Variants of a nanobody against a DUF427 domain-containing protein

The starting design is a 115-residue nanobody that sets all three CDR loops against a patch of strands and loops on its target, a DUF427 domain-containing protein. Every structure and every effect on binding described here is computed, not measured.

Target sequence: MKAIWNNTIIADSNDIVEVEGNAYFPASAVKQEYLVESPTTSTCPWKGTARYYSLQVEGAENKDAAWYYPEPSQEAASIRGRVAFWKGVEIKE

Starting nanobody: QLQLVESGGGLVQAGGSMRLSCAASRNIRFYLMGWHRQAPGKQRELVAKIIFSSTDYADSVKGRFTISRDNTKNTVYLQMNSLKVEDTAVYYCAAFTHPTGIYYWGQGTQVTVSS

Predicted starting complex, target first:
Amino acid sequence: MKAIWNNTIIADSNDIVEVEGNAYFPASAVKQEYLVESPTTSTCPWKGTARYYSLQVEGAENKDAAWYYPEPSQEAASIRGRVAFWKGVEIKE
Amino acid sequence: QLQLVESGGGLVQAGGSMRLSCAASRNIRFYLMGWHRQAPGKQRELVAKIIFSSTDYADSVKGRFTISRDNTKNTVYLQMNSLKVEDTAVYYCAAFTHPTGIYYWGQGTQVTVSS
């Protein structure tokens, strides 16, 4: 499975956890050169607090296009540290 | 894709009781599930929500309605007691996703409370 934005593979793995219809990639499968730290957070009623990355590819930016839960609830332990994508990031395969 | 199908609506007299069911096409254990309702000409409003054993209710239904779930049947219920005419609405089952803010909606079931 691949996450693609701006004609660029951002993440590639077959080790996917699906929660709420979102594909969660291992953090090791995400190409760190495209990630920019974001101060944005949001709190899920049951998963915990999400942190975000922006994507930066060849001068283009996709703000807050990736999220992860560094300290999820026990119920969401399977996605700890895994990265999911939205905001026009295409998930293929 | 998560698909939701409501059932159990119909006509009931004020003061009566009714139970709605919402059957899900997939495991709903890890979804924030809820019931919403929409009266003609009004905005859709949250009635009750459930995640695991945690529940919450709109003030207008508190003490009269109970949301519950059966994980073995992938089904969410709304038990409605002491029904009032103002409870008349189409009732929709919903699942909410975070952080994307996406709702999955059923097609709704009509509840009509007559005096």
């Amino acid at each position: 499975m691949k996450a693609i934005w701006n004609n660029t593979i951002i993440a590639d793995s077959n080790d996917i956890v699906e929660v709420e219809g979102n594909a969660y990639f291992p953090a090791s499968a995400v190409k760190q050169e495209y990630l920019v730290e974001s101060p944005t957070t949001s709190t899920c009623p049951w998963k915990g607090t999400a942190r975000y990355y922006s994507l930066q590819v060849e001068g283009a930016e996709n703000k807050d296009a990736a999220w992860y839960y560094p300290e999820p609830s026990q119920e969401a332990a399977s996605i700890r540290g895994r990265v999911a994508f939205w905001k026009g990031v295409e998930i293929k395969e | 894709q998560l698909q939701l199908v409501e059932s159990g609506g119909g006509l009931v007299q004020a003061g009566g009781s009714m139970r709605l069911s919402c059957a899900a096409s997939r495991n709903i254990r890890f979804y924030l599930m809820g019931w919403h309702r929409q009266a003609p000409g009004k905005q859709r409003e949250l009635v009750a929500k459930i995640i695991f054993s945690s529940t919450d209710y709109a003030d207008s239904v508190k003490g009269r309605f109970t949301i519950s779930r059966d994980n073995t049947k992938n089904t969410v219920y709304l038990q409605m007691n002491s029904l009032k005419v103002e409870d008349t609405a189409v009732y929709y089952c919903a699942a909410f996703t975070h952080p994307t803010g996406i709702y999955y909606w059923g097609q709704g079931t009509q509840v009509t409370v007559s005096s």

Numbering is sequential along each chain, with no antibody scheme. The nanobody's Phe30 in CDR1 and Ile51 and Phe52 in CDR2 gather around target Trp46, with Phe52 also reaching target Glu75. Tyr31 and Thr97 lie against target Glu20, and Leu32 meets target Pro45. In CDR3, His98 hydrogen-bonds to target Ser42 and Tyr69, while Pro99 and Thr100 cover the target's Tyr52, Trp67 and Trp86. Each mutant is made from, and compared with, the best nanobody so far, called the parent.

1. With phenylalanine 30 to tryptophan and tyrosine 104 to alanine, the modelled interface deteriorates. In the parent, Phe30 rests against target Trp46 and Tyr104 has no lasting contact with the target. The mutant cannot be placed reliably, so there are no new contacts to read. The larger ring may fit badly, or Tyr104 may support CDR3, but neither mutation can be singled out.

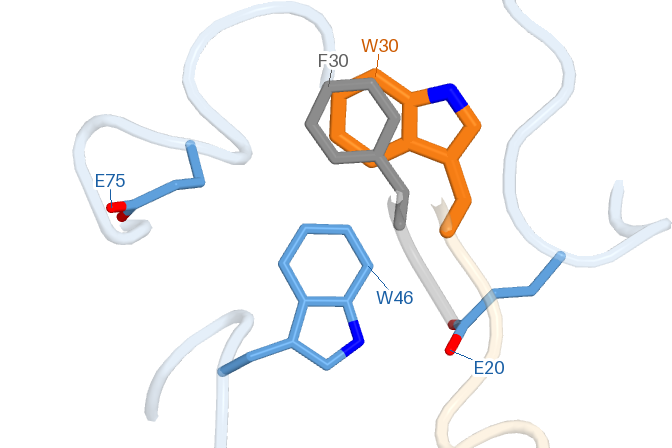
Phenylalanine 30 to tryptophan, with the old side chain gray, the new one orange, and target Glu20, Trp46 and Glu75 blue. Only one of the repeated predictions is pictured each time, with dashes for its possible hydrogen bonds; a bond that most other predictions lack is treated as absent in the text.

2. Serine 54 to arginine gives a better predicted binder, which becomes the parent. The serine in CDR2 does not engage the target, whereas the longer arginine grazes target Pro45 and Trp46. Elsewhere, the nanobody's Arg26 gains a salt bridge to target Glu18, and His98 adds a backbone hydrogen bond to target Glu20 and packing against Tyr69. With so light a direct contact, the benefit may be partly indirect.

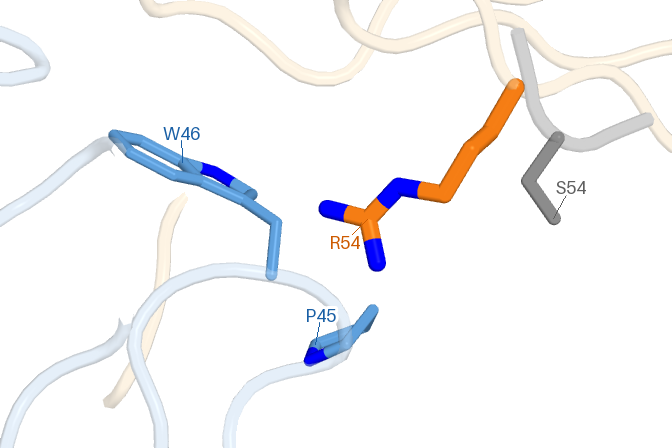
Serine 54 to arginine, with target Pro45 and Trp46.

3. Phenylalanine 52 to lysine gives a poorer predicted binder. The lysine stays against target Glu75 and hydrogen-bonds to its backbone, but gives up target Trp46. The nanobody's Phe30 also leaves Trp46, for target Val19 and Glu20, although Leu32 picks the tryptophan up. The new polar contact apparently does not repay the lost aromatic packing.

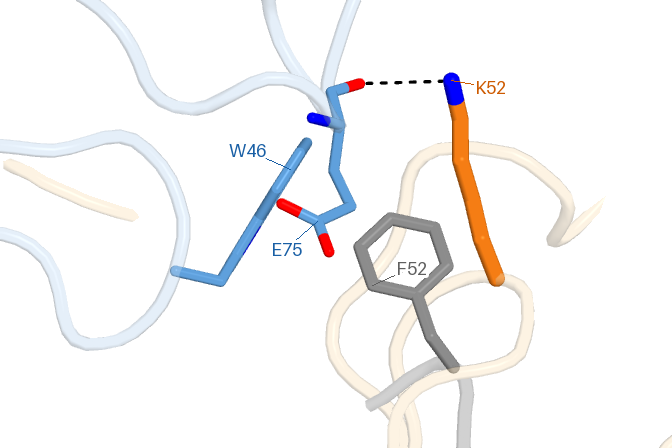
Phenylalanine 52 to lysine, beside target Trp46 and Glu75.

4. The next mutant combines arginine 54 to serine with threonine 100 to glutamate, and the modelled interface deteriorates. Position 54 loses its light touch on the target. Glu100 keeps target Trp86 and hydrogen-bonds to Asn22, but lacks the threonine's contact with Trp67. A carboxylate may suit this aromatic surface poorly, though undoing the earlier gain at position 54 could also explain the result.

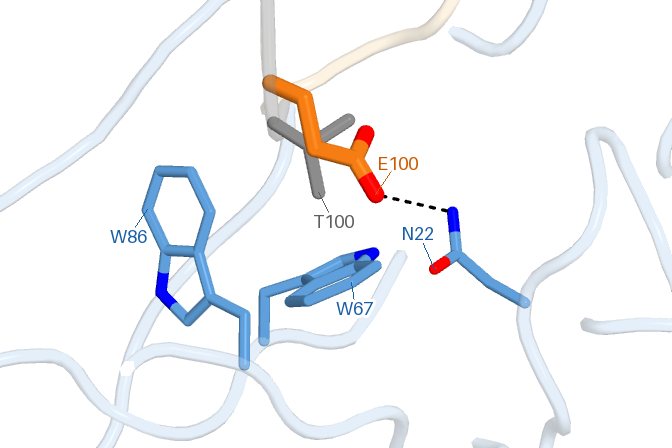
Threonine 100 to glutamate, with target Asn22, Trp67 and Trp86.

5. Phenylalanine 52 to histidine together with histidine 98 to glutamine makes a far poorer predicted binder. The pair alters both the ring against target Trp46 and the CDR3 residue that lies along target Ser42, Thr43 and Cys44. No dependable model of the complex emerges, so the damage cannot be divided between them.

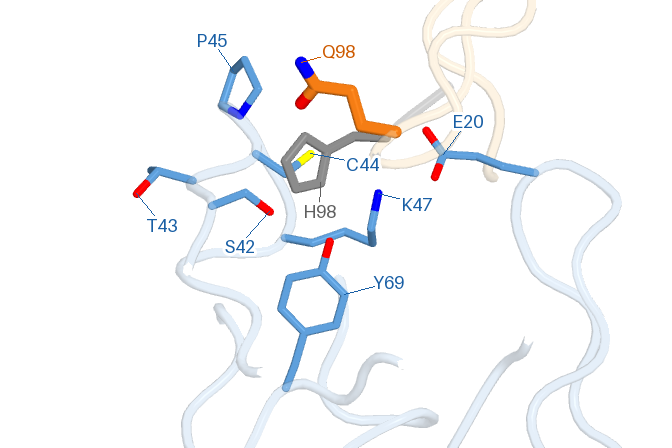
Histidine 98 to glutamine, with target residues including Ser42, Thr43, Cys44 and Tyr69.

6. With histidine 98 to tyrosine, the modelled interface improves, and this mutant takes over as parent. The tyrosine keeps the backbone hydrogen bonds to target Glu20 and Lys47 and lies against Cys44 and Pro45. The histidine's side-chain hydrogen bonds disappear, as do the nanobody's Arg26 salt bridge and its Leu32 contact with target Pro45. A broad ring on this fairly nonpolar stretch seems to be worth more than polar bonds that must compete with water.

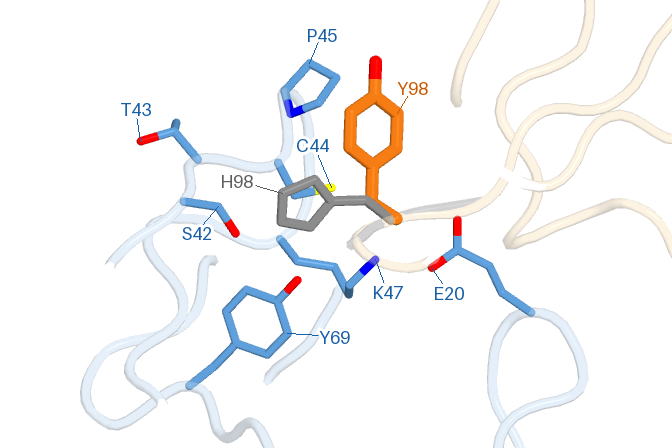
Histidine 98 to tyrosine, with target residues including Glu20, Cys44, Pro45 and Lys47.

7. Threonine 97 to histidine yields a far poorer predicted binder. The compact threonine sits against target Glu20, and the mutant has no trustworthy placement on the target. An imidazole may be too bulky here, but there are no contacts to confirm that.

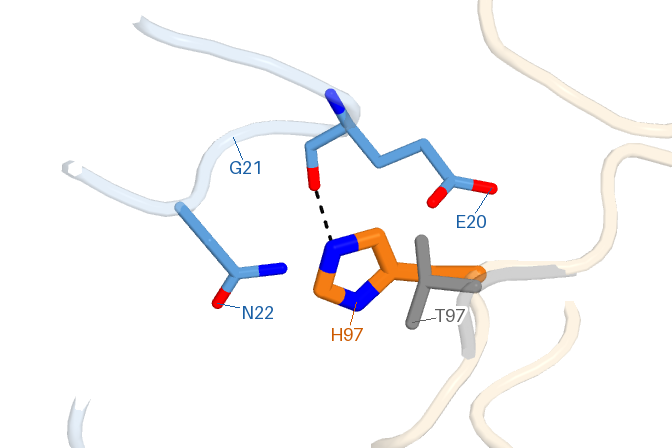
Threonine 97 to histidine, near target Glu20, Gly21 and Asn22.

8. When phenylalanine 30 to valine is paired with isoleucine 51 to methionine, the modelled interface deteriorates sharply. Met51 still touches target Trp46, but Val30 does not, instead meeting target Val19 and forming a main-chain hydrogen bond with Glu20. The nanobody's Tyr98 loses its own backbone bond to that glutamate. Removing a ring from beside Trp46 is a plausible cause, although the flexible methionine may contribute.

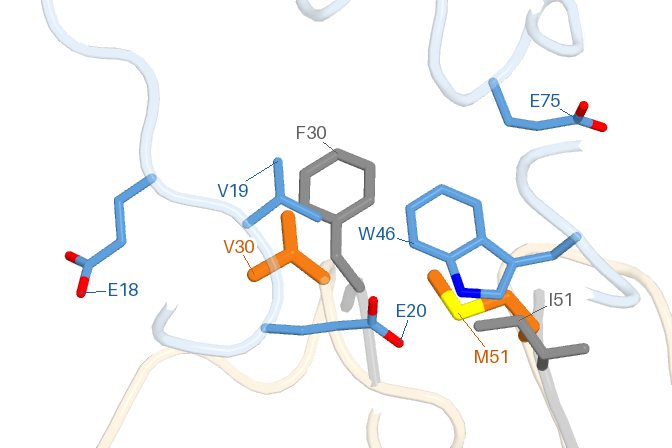
Phenylalanine 30 to valine and isoleucine 51 to methionine, with target residues including Val19, Glu20 and Trp46.

9. Tyrosine 31 to arginine plus isoleucine 51 to valine produces a poorer predicted binder. Arg31 remains against target Glu20 without forming a salt bridge, and lacks the hydrogen bond that the parent's tyrosine makes to the backbone of target Gly21. Val51 still reaches target Trp46. The nanobody's Leu32 regains target Pro45, but Tyr98 loses its backbone bond to Glu20. The missing hydrogen bonds or the smaller side chain at 51 could be responsible.

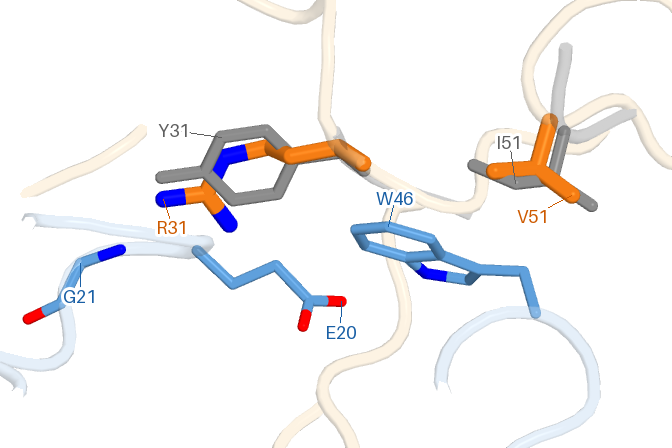
Tyrosine 31 to arginine and isoleucine 51 to valine, with target Glu20, Gly21 and Trp46.

10. Phenylalanine 52 to lysine, now in the parent carrying Tyr98, makes the modelled interface deteriorate badly. As before, the lysine trades target Trp46 for a hydrogen bond to the backbone of Glu75. This time the nanobody's Tyr98 also loses its backbone bonds to target Glu20 and Lys47, which suggests that a change in CDR2 can unseat CDR3.

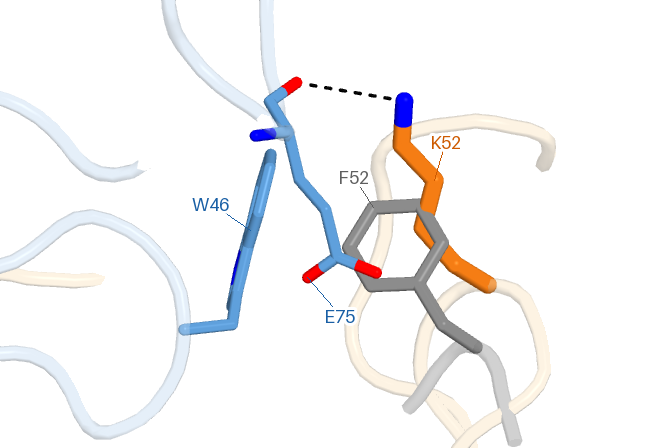
Phenylalanine 52 to lysine, with target Trp46 and Glu75.

11. Arginine 54 to serine, on its own, leaves predicted binding about the same. In this parent the arginine hydrogen-bonds to the backbone of target Pro45 and leans on Trp46, and the serine does neither. Those contacts appear dispensable once Tyr98 is present, so the arginine's value seems to depend on its background. The parent keeps Arg54.

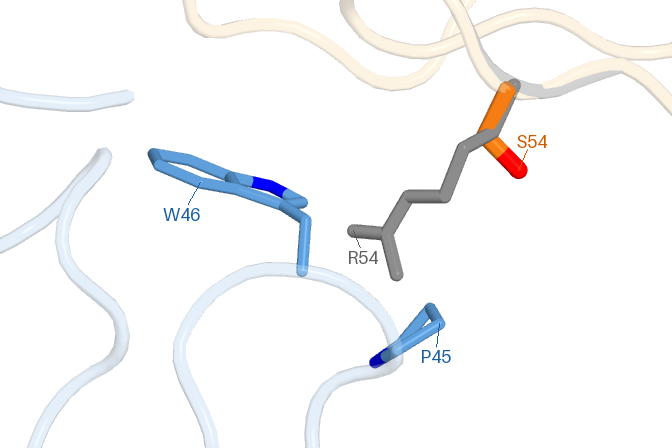
Arginine 54 to serine, beside target Pro45 and Trp46.

12. Phenylalanine 52 to histidine alone gives a far poorer predicted binder. The histidine touches the same target residues, Trp46 and Glu75, and the nanobody's Phe30 adds target Val19, so the contacts do not explain the loss. Taken with the lysine mutants, it suggests that this site needs a nonpolar ring. This mutation could also have been enough to spoil mutant 5, leaving the effect of Gln98 unknown.

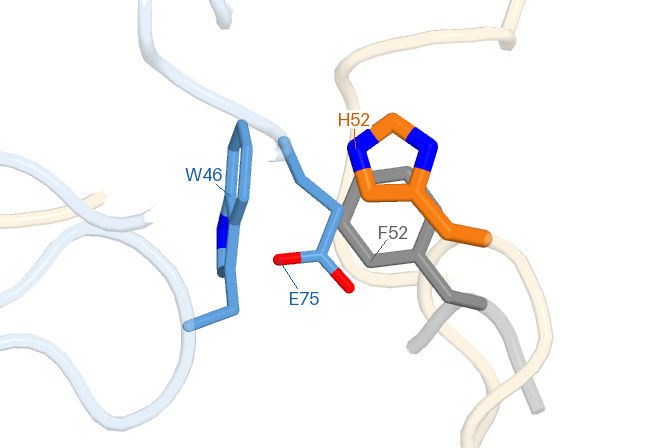
Phenylalanine 52 to histidine, with target Trp46 and Glu75.

13. On changing proline 99 to valine, the modelled interface deteriorates greatly. Valine keeps target Tyr52 and Trp67 and adds Trp86, and the nanobody's Arg26 regains its salt bridge, so the contacts alone would suggest the opposite. Proline restricts the backbone, and it may hold the tip of CDR3 in a shape that fits this surface.

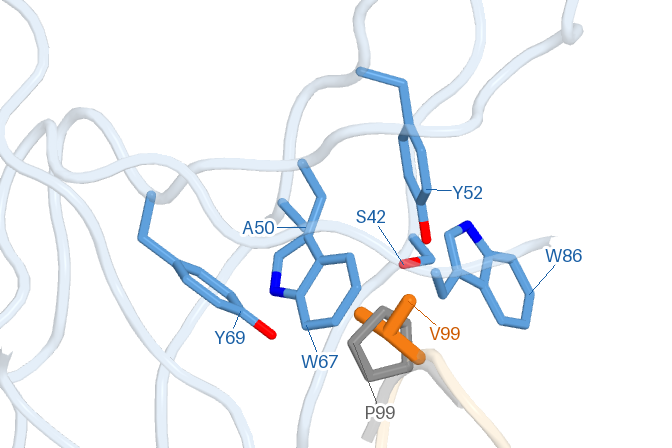
Proline 99 to valine, with target residues including Tyr52, Trp67 and Trp86.

14. Phenylalanine 96 to aspartate leaves the modelled interface essentially level, and the parent stands. Either side chain only brushes target Glu20, and the nanobody's Leu32 recovers its contact with target Pro45. Tolerance of so drastic a chemical change implies that position 96 contributes little to the interface.

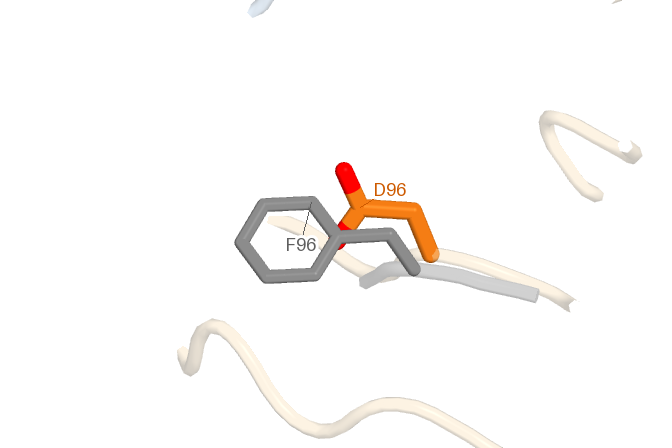
Phenylalanine 96 to aspartate, with no target residue close enough to be drawn.

15. Arginine 29 to tyrosine with tyrosine 103 to glutamate gives a better predicted binder, and both mutations pass into the parent. Neither position holds a contact with the target before or after, but the nanobody's Phe30 now reaches target Val19 as well as Trp46. The effect is presumably indirect, perhaps through loop shape or overall charge, and cannot be assigned to either mutation.

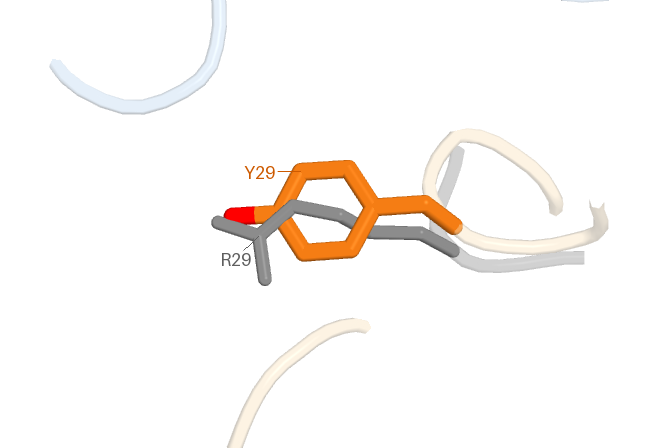
Arginine 29 to tyrosine, with no target residue near enough to be shown.

16. Arginine 26 to lysine makes no appreciable difference to predicted binding, so the arginine stays. In this parent it again forms a salt bridge with target Glu18, while the lysine finds no regular partner. That bridge comes and goes across the series and probably adds little.

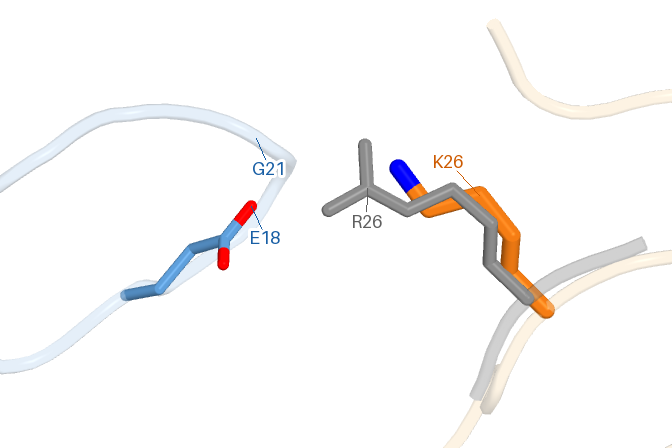
Arginine 26 to lysine, with target Glu18 and Gly21.

The best design overall is mutant 15, which carries arginine 29 to tyrosine, serine 54 to arginine, histidine 98 to tyrosine and tyrosine 103 to glutamate. It is a far better predicted binder than the start, with a confidently modelled interface in which Arg54 now forms a salt bridge to target Glu75.

Final nanobody: QLQLVESGGGLVQAGGSMRLSCAASRNIYFYLMGWHRQAPGKQRELVAKIIFSRTDYADSVKGRFTISRDNTKNTVYLQMNSLKVEDTAVYYCAAFTYPTGIEYWGQGTQVTVSS

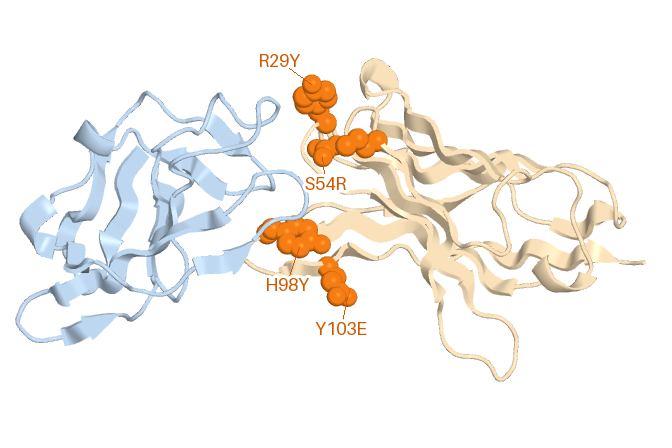
The final complex, with the target pale blue, the nanobody pale orange and side chains that differ from the start as orange spheres.

For this target, the predictions favor a nonpolar cradle around its Trp46, built from the nanobody's Phe30, Ile51 and Phe52, with the clearest evidence for Phe52. In CDR3 they favor a compact threonine at 97 beside target Glu20, a tyrosine at 98 against target Cys44 and Pro45 with its backbone bonded to Glu20 and Lys47, and a proline at 99 over target Tyr52 and Trp67. The nanobody's Tyr31 and Thr100, and the noncontacting pair Tyr29 and Glu103, look worth keeping, though none is tested alone. Positions 26, 54 and 96 tolerate the substitutions tried once Tyr98 is in place. The changes to avoid are a polar or charged side chain at 52, a bulky one at 97 and loss of the proline at 99, even when the replacement appears to keep or add contacts.